# Substitutions in a minibinder against a MEDS domain-containing protein

The target was a MEDS domain-containing protein from Clostridiaceae.

Target sequence: MINSDIFGFHSSFYYYGLEHLVLNMCKYIKDGIDKREKACIYTDQRIYLNLSKYLGEYGSYVECFDAGEMMNYYKKMKLDKIKLDLSKFIERNIEKGYTGIRFILQIDYVISKTCVEDFLRLDKDISNIISGARASCMCIYDFEDYLNNKDFIDDNVLKESYKNHFFRLYNGELKEHNLLMNLK

Starting minibinder sequence: GLLEKLEELLEDYAEDVKDFPAKEAKRMLKDFYEAAKNKLKYDIENAEDDIEELEKVYKKKLSEIN

The predicted pose of the binder on its target:
Amino acid sequence: MINSDIFGFHSSFYYYGLEHLVLNMCKYIKDGIDKREKACIYTDQRIYLNLSKYLGEYGSYVECFDAGEMMNYYKKMKLDKIKLDLSKFIERNIEKGYTGIRFILQIDYVISKTCVEDFLRLDKDISNIISGARASCMCIYDFEDYLNNKDFIDDNVLKESYKNHFFRLYNGELKEHNLLMNLK
Amino acid sequence: GLLEKLEELLEDYAEDVKDFPAKEAKRMLKDFYEAAKNKLKYDIENAEDDIEELEKVYKKKLSEIN
């Protein structure tokens, strides 16, 4: 259980295998629902269906979006317009009774719908986009993809993920990346 | 360094798998460790290949100096 609000947080989660992903993201989503936040996720269909099954009735507070459409929008729009549109989206959901939004991005899926370079540019902008908003963003990285040298999560993506996120999720908590390791 | 990140993520994973029955948790942790070990072995092989490629370029350029 996260003890404080996480608005403005740009966080990472590194998962290995479907069971690890589903258990931890469902806990993260339920924590938000307990705080009356809506979950807005950009995952492929397989992961969405598995999350929905585990969430049961909580699934009504989750909406799944298309990563390809998101990346096309991002590439066409100026940051000021993106922030304005985000504000309008959040306000519409506040009017429905939510306190804010937890965004979750499945990074291998996002990269598969665009390219690494465009994703990395988005990832550097996310903290600015959500700054001052009643929203947070969790970027989830398929560490099985990375460790098995599959298609999407390579050394550069992993290294950039540590640079772009000061928080990571483990043991049910959002914790700062080890600042002492960064100083060593 | 990359090793420090792998160690950190292994430790994170080790805490997360405690939510599963002990037998399953041990299997999950072993699977992660074996994958991480194989990734490091793969990186060693790639570094050896990179050294061979760098040496080819070096020898070529050296031979261009009379």
């Amino acid at each position: 259980m996260i003890n404080s609000d996480i608005f403005g947080f740009h966080s990472s989660f590194y998962y290995y295998g479907l069971e690890h992903l589903v258990l931890n993201m469902c806990k993260y989503i339920k924590d938000g629902i307990d705080k009356r936040e809506k979950a807005c996720i950009y995952t492929d269909q397989r992961i969405y269906l598995n999350l929905s099954k585990y969430l049961g009735e909580y699934g009504s507070y989750v909406e799944c979006f298309d990563a390809g459409e998101m990346m096309n929008y991002y590439k066409k729009m100026k940051l000021d317009k993106i922030k304005l549109d985000l504000s309008k989206f959040i306000e519409r959901n506040i009017e429905k009774g939510y306190t804010g939004i937890r965004f979750i991005l499945q990074i291998d899926y996002v990269i598969s719908k665009t390219c690494v370079e465009d994703f990395l540019r988005l990832d550097k902008d996310i903290s600015n986009i959500i700054s001052g908003a009643r929203a947070s963003c969790m970027c989830i990285y398929d560490f099985e993809d990375y460790l098995n040298n599959k298609d999407f999560i390579d050394d550069n993506v992993l290294k950039e993920s540590y640079k772009n996120h000061f928080f990571r999720l483990y043991n049910g908590e959002l914790k700062e990346h080890n600042l002492l390791m960064n100083l060593k | 360094g990359l090793l420090e990140k792998l160690e950190e993520l292994l430790e994170d994973y080790a805490e997360d798998v405690k939510d599963f029955p002990a037998k399953e948790a041990k299997r999950m942790l072993k699977d992660f460790y074996e994958a991480a070990k194989n990734k490091l072995k793969y990186d060693i092989e790639n570094a050896e290949d990179d050294i061979e490629e760098l040496e080819k370029v070096y020898k070529k350029k050296l031979s261009e100096i009379n």

All structures and effects on binding were computed by a prediction model, and none was measured in the laboratory.

## 1. K5L

K5L, in the binder's first helix, was predicted to leave binding about the same. Lysine had rested against target Y162, and leucine kept that contact while also reaching target L158 and L183. Binder E15 additionally met target Y170. The wider hydrophobic contact brought no evident benefit, and the substitution was not kept.

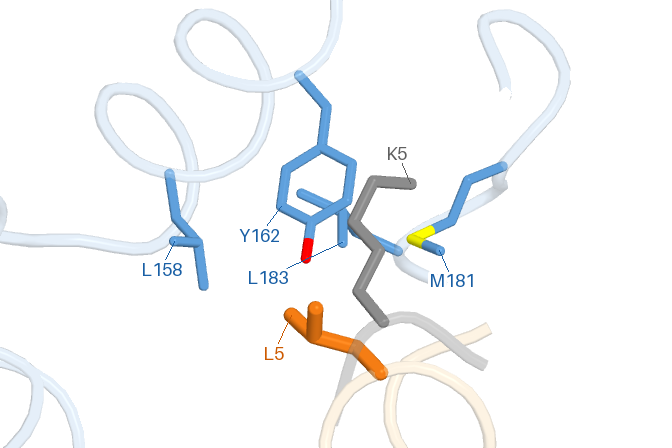
K5L near target L158, Y162 and L183, with the old side chain in gray, the new one in orange and target residues in blue. Here and below, any dashes link polar atoms that lie close in one sampled model; some don't hold up in repeat predictions, and the text doesn't count them.

## 2. Y13L

The first-helix substitution Y13L was predicted to impair binding. In the parent sequence, the tyrosine lay against target Y16 and H20 and hydrogen-bonded to the Y16 backbone. The variant could not be placed reliably, but leucine has neither an aromatic ring nor a hydroxyl, and losing either may have mattered. Tyrosine was retained.

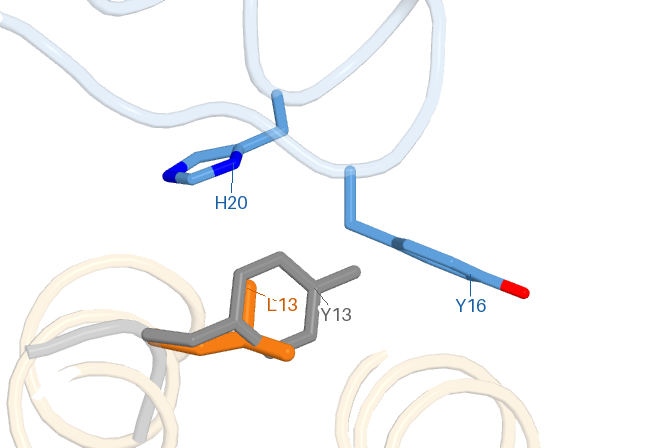
Y13L beside target Y16 and H20.

## 3. D12A

With D12A in the first helix, predicted binding was essentially unchanged. Alanine preserved the contact with target Y170 but gave up the salt bridge to target R168, suggesting that this charge pair contributed little on balance. The parent sequence stayed as it was.

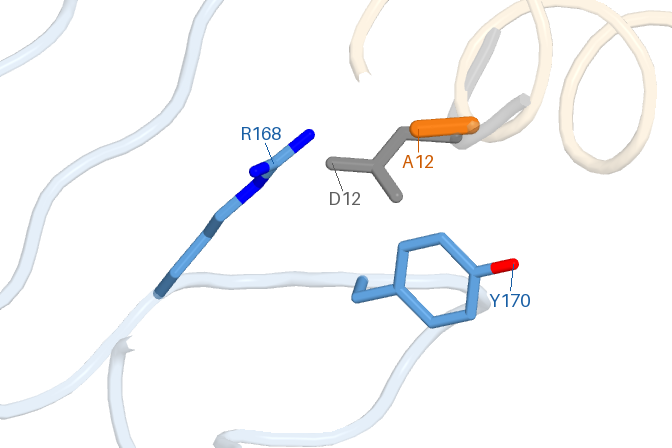
D12A with target R168 and Y170.

## 4. D31E

D31E, in the second helix, had no appreciable effect on predicted binding. Aspartate only grazed target Y16, and glutamate, which carries the same charge on a longer side chain, did no more. It was not carried forward.

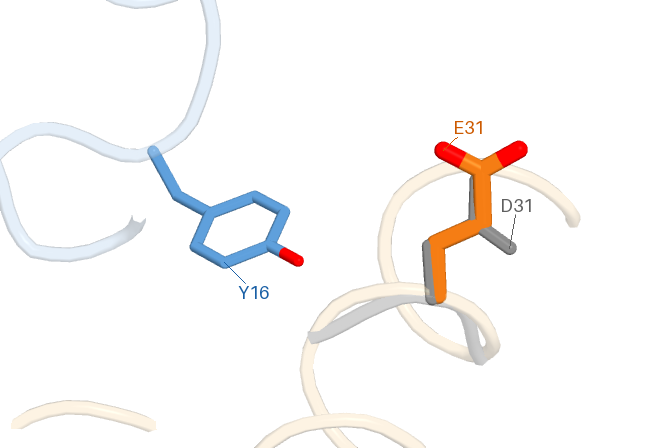
D31E next to target Y16.

## 5. D16H

The design carrying D16H in the first helix was predicted to bind more weakly and was set aside. The aspartate had sat against target H20, hydrogen-bonding to it and to the backbone of target N171. No dependable pose emerged for the variant. A bulkier, largely neutral imidazole probably could not reproduce the bonds of the compact carboxylate.

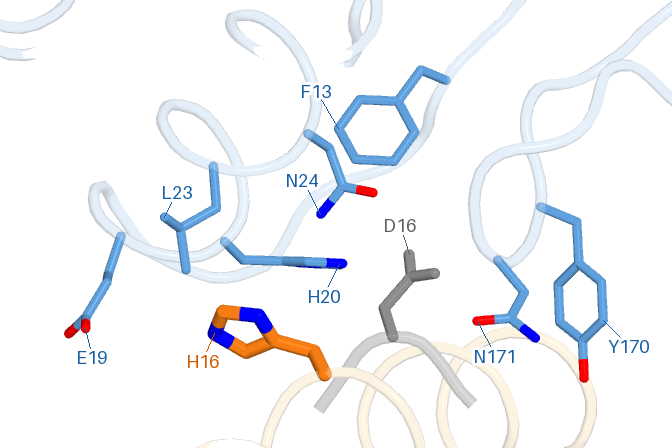
D16H among target residues including H20, L23, N24 and N171.

## 6. D19P

Introducing D19P at the end of the first helix was predicted to impair binding. Binder D19 had touched target L23 and formed a salt bridge with target K27. Proline removes the charge and restricts the backbone, and either change could have been responsible, since the variant's position on the target was uncertain. Aspartate was kept.

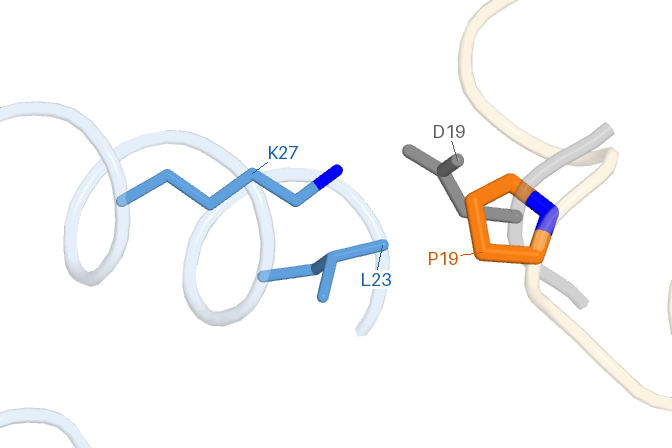
D19P alongside target L23 and K27.

## 7. E8K

The charge reversal E8K, in the first helix, was predicted to weaken binding and was not adopted. Glutamate had hydrogen-bonded to target Y162 and lain against target R168 in a salt bridge. Lysine would bring a positive charge close to that arginine, so repulsion was a plausible cause, although there was no reliable model of the complex to confirm it.

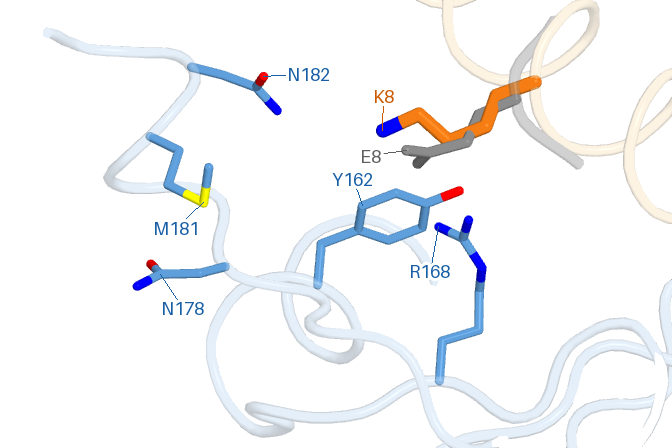
E8K with nearby target residues, including Y162 and R168.

## 8. Y13F and E15Y

Together, the first-helix substitutions Y13F and E15Y were predicted to impair binding, and neither was kept. Phenylalanine retains the ring of binder Y13 but lacks the hydroxyl for bonding to the backbone of target Y16. E15Y put a large aromatic group where glutamate had touched target N171. Loss of the hydroxyl would also fit the Y13L result, but the binding mode was unresolved and the two substitutions could not be separated.

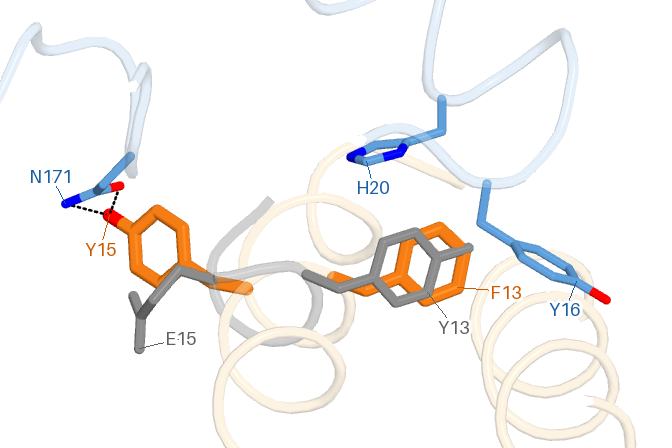
Y13F and E15Y near target Y16, H20 and N171.

## 9. E15Q and F32D

A design combining E15Q in the first helix with F32D in the second was predicted to bind far more weakly. Binder F32 had nestled against target Y16, F143 and L147, while binder E15 had contacted target N171. The variant could not be positioned with confidence. Placing a carboxylate against a hydrophobic patch is costly, which made F32D a likelier cause than the conservative E15Q, though neither was tested alone. Both were discarded.

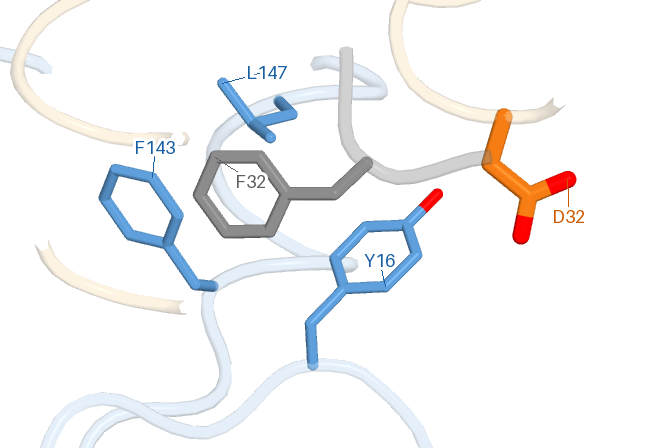
F32D laid onto the parent sequence's pose, with target Y16, F143 and L147.

## 10. L6F

The first-helix variant L6F was predicted to bind about as tightly as the parent sequence. Leucine had contacted target F143, and the larger ring extended to target Y146 and L147 as well. Binder E15 also picked up target Y170. As with K5L, extra nonpolar contact gave no clear advantage, and leucine remained.

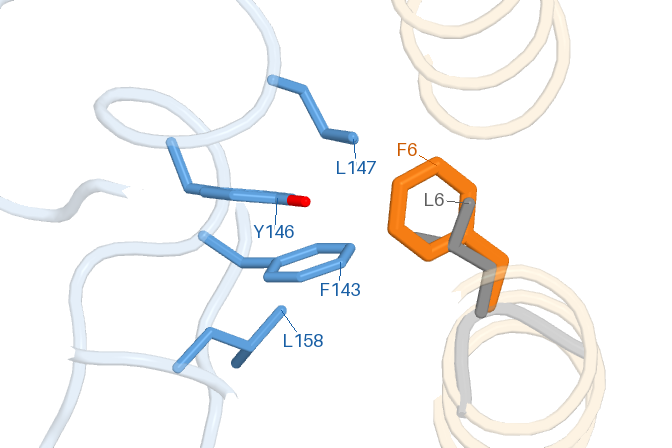
L6F near target F143, Y146, L147 and L158.

## 11. L9H

L9H, in the first helix, was predicted to improve binding. Histidine preserved the packing that leucine had made against target Y14 and F143 and added hydrogen bonds to target Y162 and R168. Its ring appeared to suit a site where aromatic surfaces adjoin polar groups, offering a flat face to the former and nitrogen atoms to the latter. This design became the parent sequence.

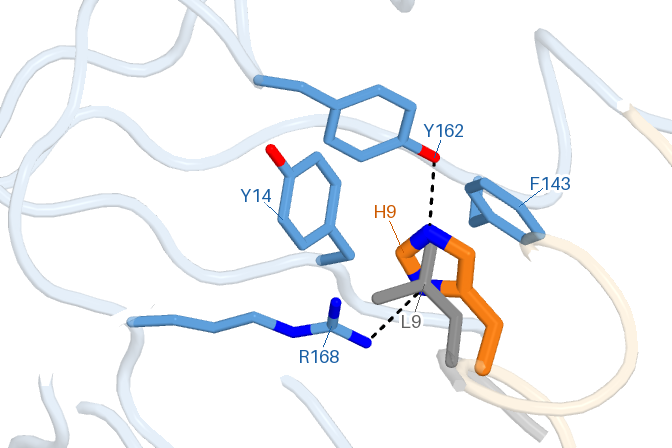
L9H among target Y14, F143, Y162 and R168.

## 12. Y42R

Adding Y42R in the second helix gave a design predicted to bind more tightly. Tyrosine had leaned on target N149, whereas arginine hydrogen-bonded to the backbone of target L147. That residue lies near the end of a helix, where backbone carbonyls are often available to a long, flexible donor, which may explain the gain. Y42R joined L9H in the parent sequence.

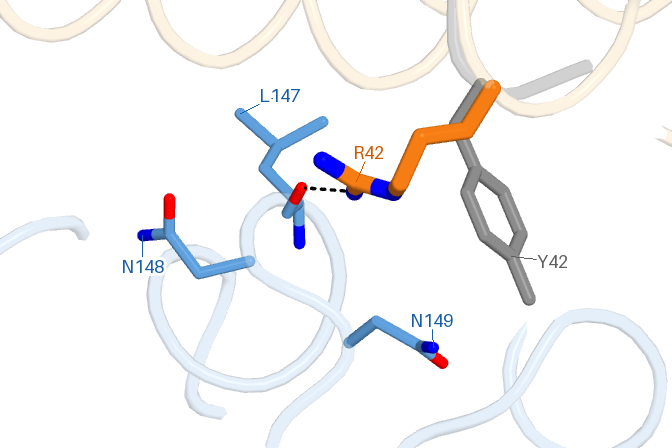
Y42R beside target L147, N148 and N149.

## 13. K5V and E45P

K5V in the first helix and E45P in a binder loop were jointly predicted to improve binding greatly. Valine touched target Y162, as lysine had, and neither residue at position 45 made a lasting target contact. The gains appeared elsewhere: binder E8 met target L179, the backbone of binder D31 hydrogen-bonded to target Y16, and binder K39 recovered a hydrogen bond to target N149 seen in the starting design.

Contacts at the substituted positions did not explain so large an effect. Proline may have stiffened the loop, or valine may have let the first helix settle differently, but neither could be credited alone. Both were carried into the parent sequence.

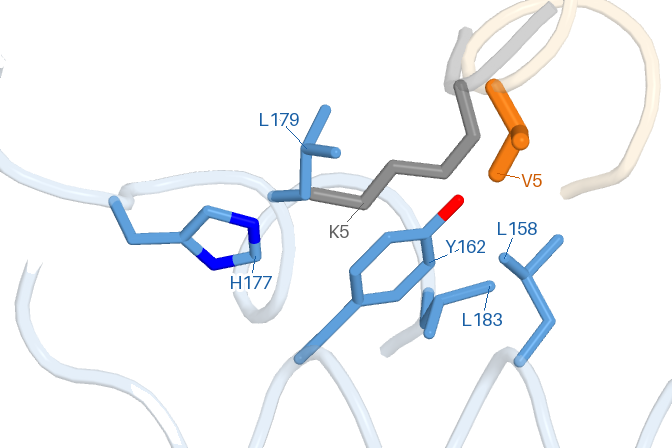
K5V with surrounding target residues, including L158, Y162 and L179.

## 14. F32I

F32I, in the second helix, made little difference to predicted binding and was not kept. Isoleucine stayed against target Y16 but no longer reached target F143 or L147. The hydrogen bonds from binder H9 to target R168 and from the binder D31 backbone to target Y16 also disappeared, while binder M28 gained contact with target H20. Set beside the design containing F32D, this suggested that hydrophobic character mattered more here than aromaticity.

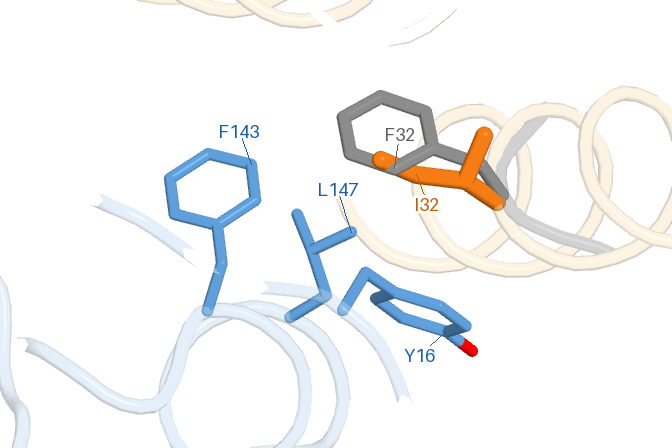
F32I with target Y16, F143 and L147.

## 15. E4A

Predicted binding held steady with E4A in the first helix. Neither glutamate nor alanine engaged the target consistently, and the loss of contact between binder E8 and target L179 carried no apparent cost. The parent sequence was left unchanged.

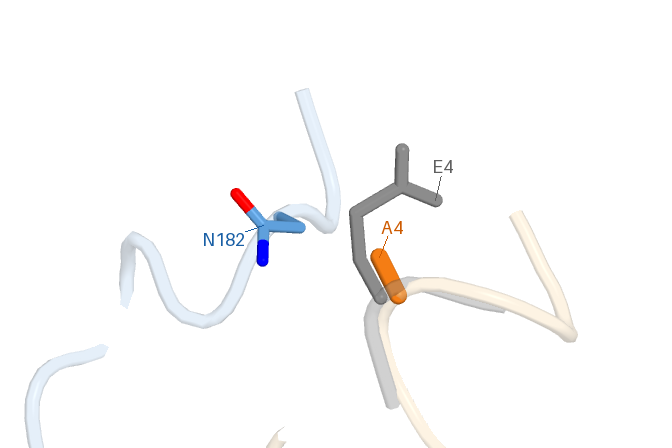
E4A and target N182.

## 16. D31Y

The second-helix substitution D31Y was predicted neither to improve nor to impair binding. The hydrogen bond from the binder backbone to target Y16 was lost, and the new tyrosine merely brushed that residue. As with F32I, the bond appeared dispensable. Aspartate stayed in the parent sequence.

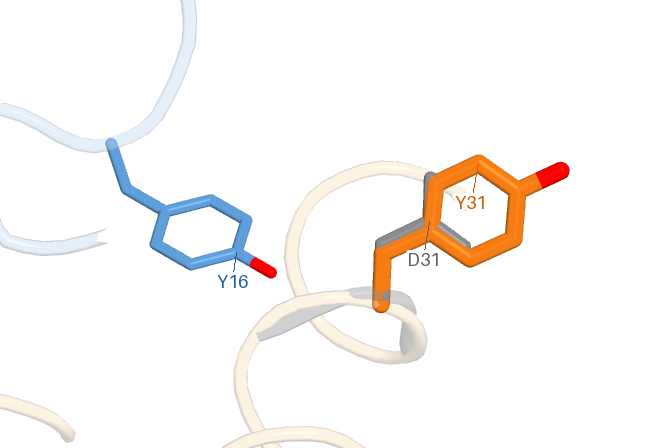
D31Y beside target Y16.

## 17. Y13T and D31P

With Y13T in the first helix and D31P in the second, the design was predicted to bind more weakly. Threonine still touched target H20 but lost both the packing against target Y16 and the bond to its backbone. Proline made only glancing contact with target Y16, without the backbone bond of binder D31.

Contacts also shifted elsewhere. Binder D16 reached target N24 and binder M28 met target E19 and H20, while binder L6 and E8 parted from target F143 and L179, respectively, and binder H9 lost its bond to target R168. The result agreed with the other replacements of binder Y13, but a proline within a helix could also have contributed. Neither substitution was kept.

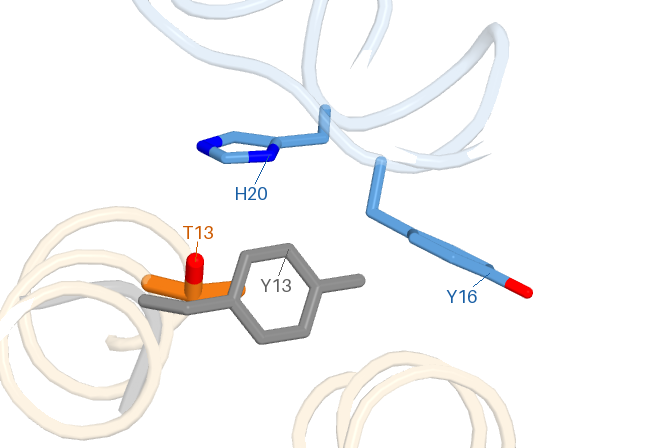
Y13T near target Y16 and H20.

## The best design and what the predictions favored

The best design was design 13, which carried K5V, L9H, Y42R and E45P. Its interface was modelled with confidence, and it was predicted to bind far more tightly than the starting minibinder.

Final sequence: GLLEVLEEHLEDYAEDVKDFPAKEAKRMLKDFYEAAKNKLKRDIPNAEDDIEELEKVYKKKLSEIN

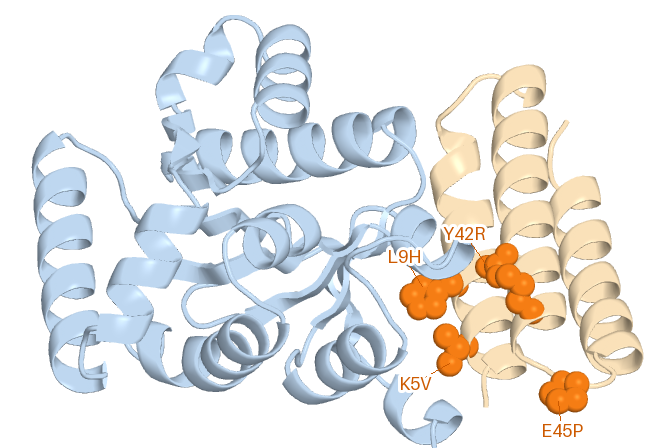
The whole final complex, with the target in pale blue, the binder in pale orange and side chains that differ from the start as orange spheres.

Along the binder's first helix, the predictions favored side chains that combined packing with hydrogen bonding. These were histidine at position 9, among target Y14, F143, Y162 and R168; tyrosine at 13, against target Y16 and H20; and aspartate at 16, facing target H20 and N171. Glutamate was preferred to lysine at position 8, although its initial salt bridge was absent from the final model. Aspartate was preferred to proline at 19, opposite target K27.

On the second helix, they favored a hydrophobic residue at position 32, with phenylalanine or isoleucine serving against target Y16, and arginine at 42 to reach the backbone of target L147. Binder A35, A36 and K39 also covered target L147 but were never varied. Valine at 5 and proline at 45 were favored as a pair.

The predictions argued against replacing binder Y13, putting histidine at 16 or proline at 19, or reversing the charge at 8, and probably against an acidic residue at 32. The single substitutions tried at positions 4, 12 and 31 mattered little, and simply widening the hydrophobic contact at 5 or 6 was not predicted to tighten binding.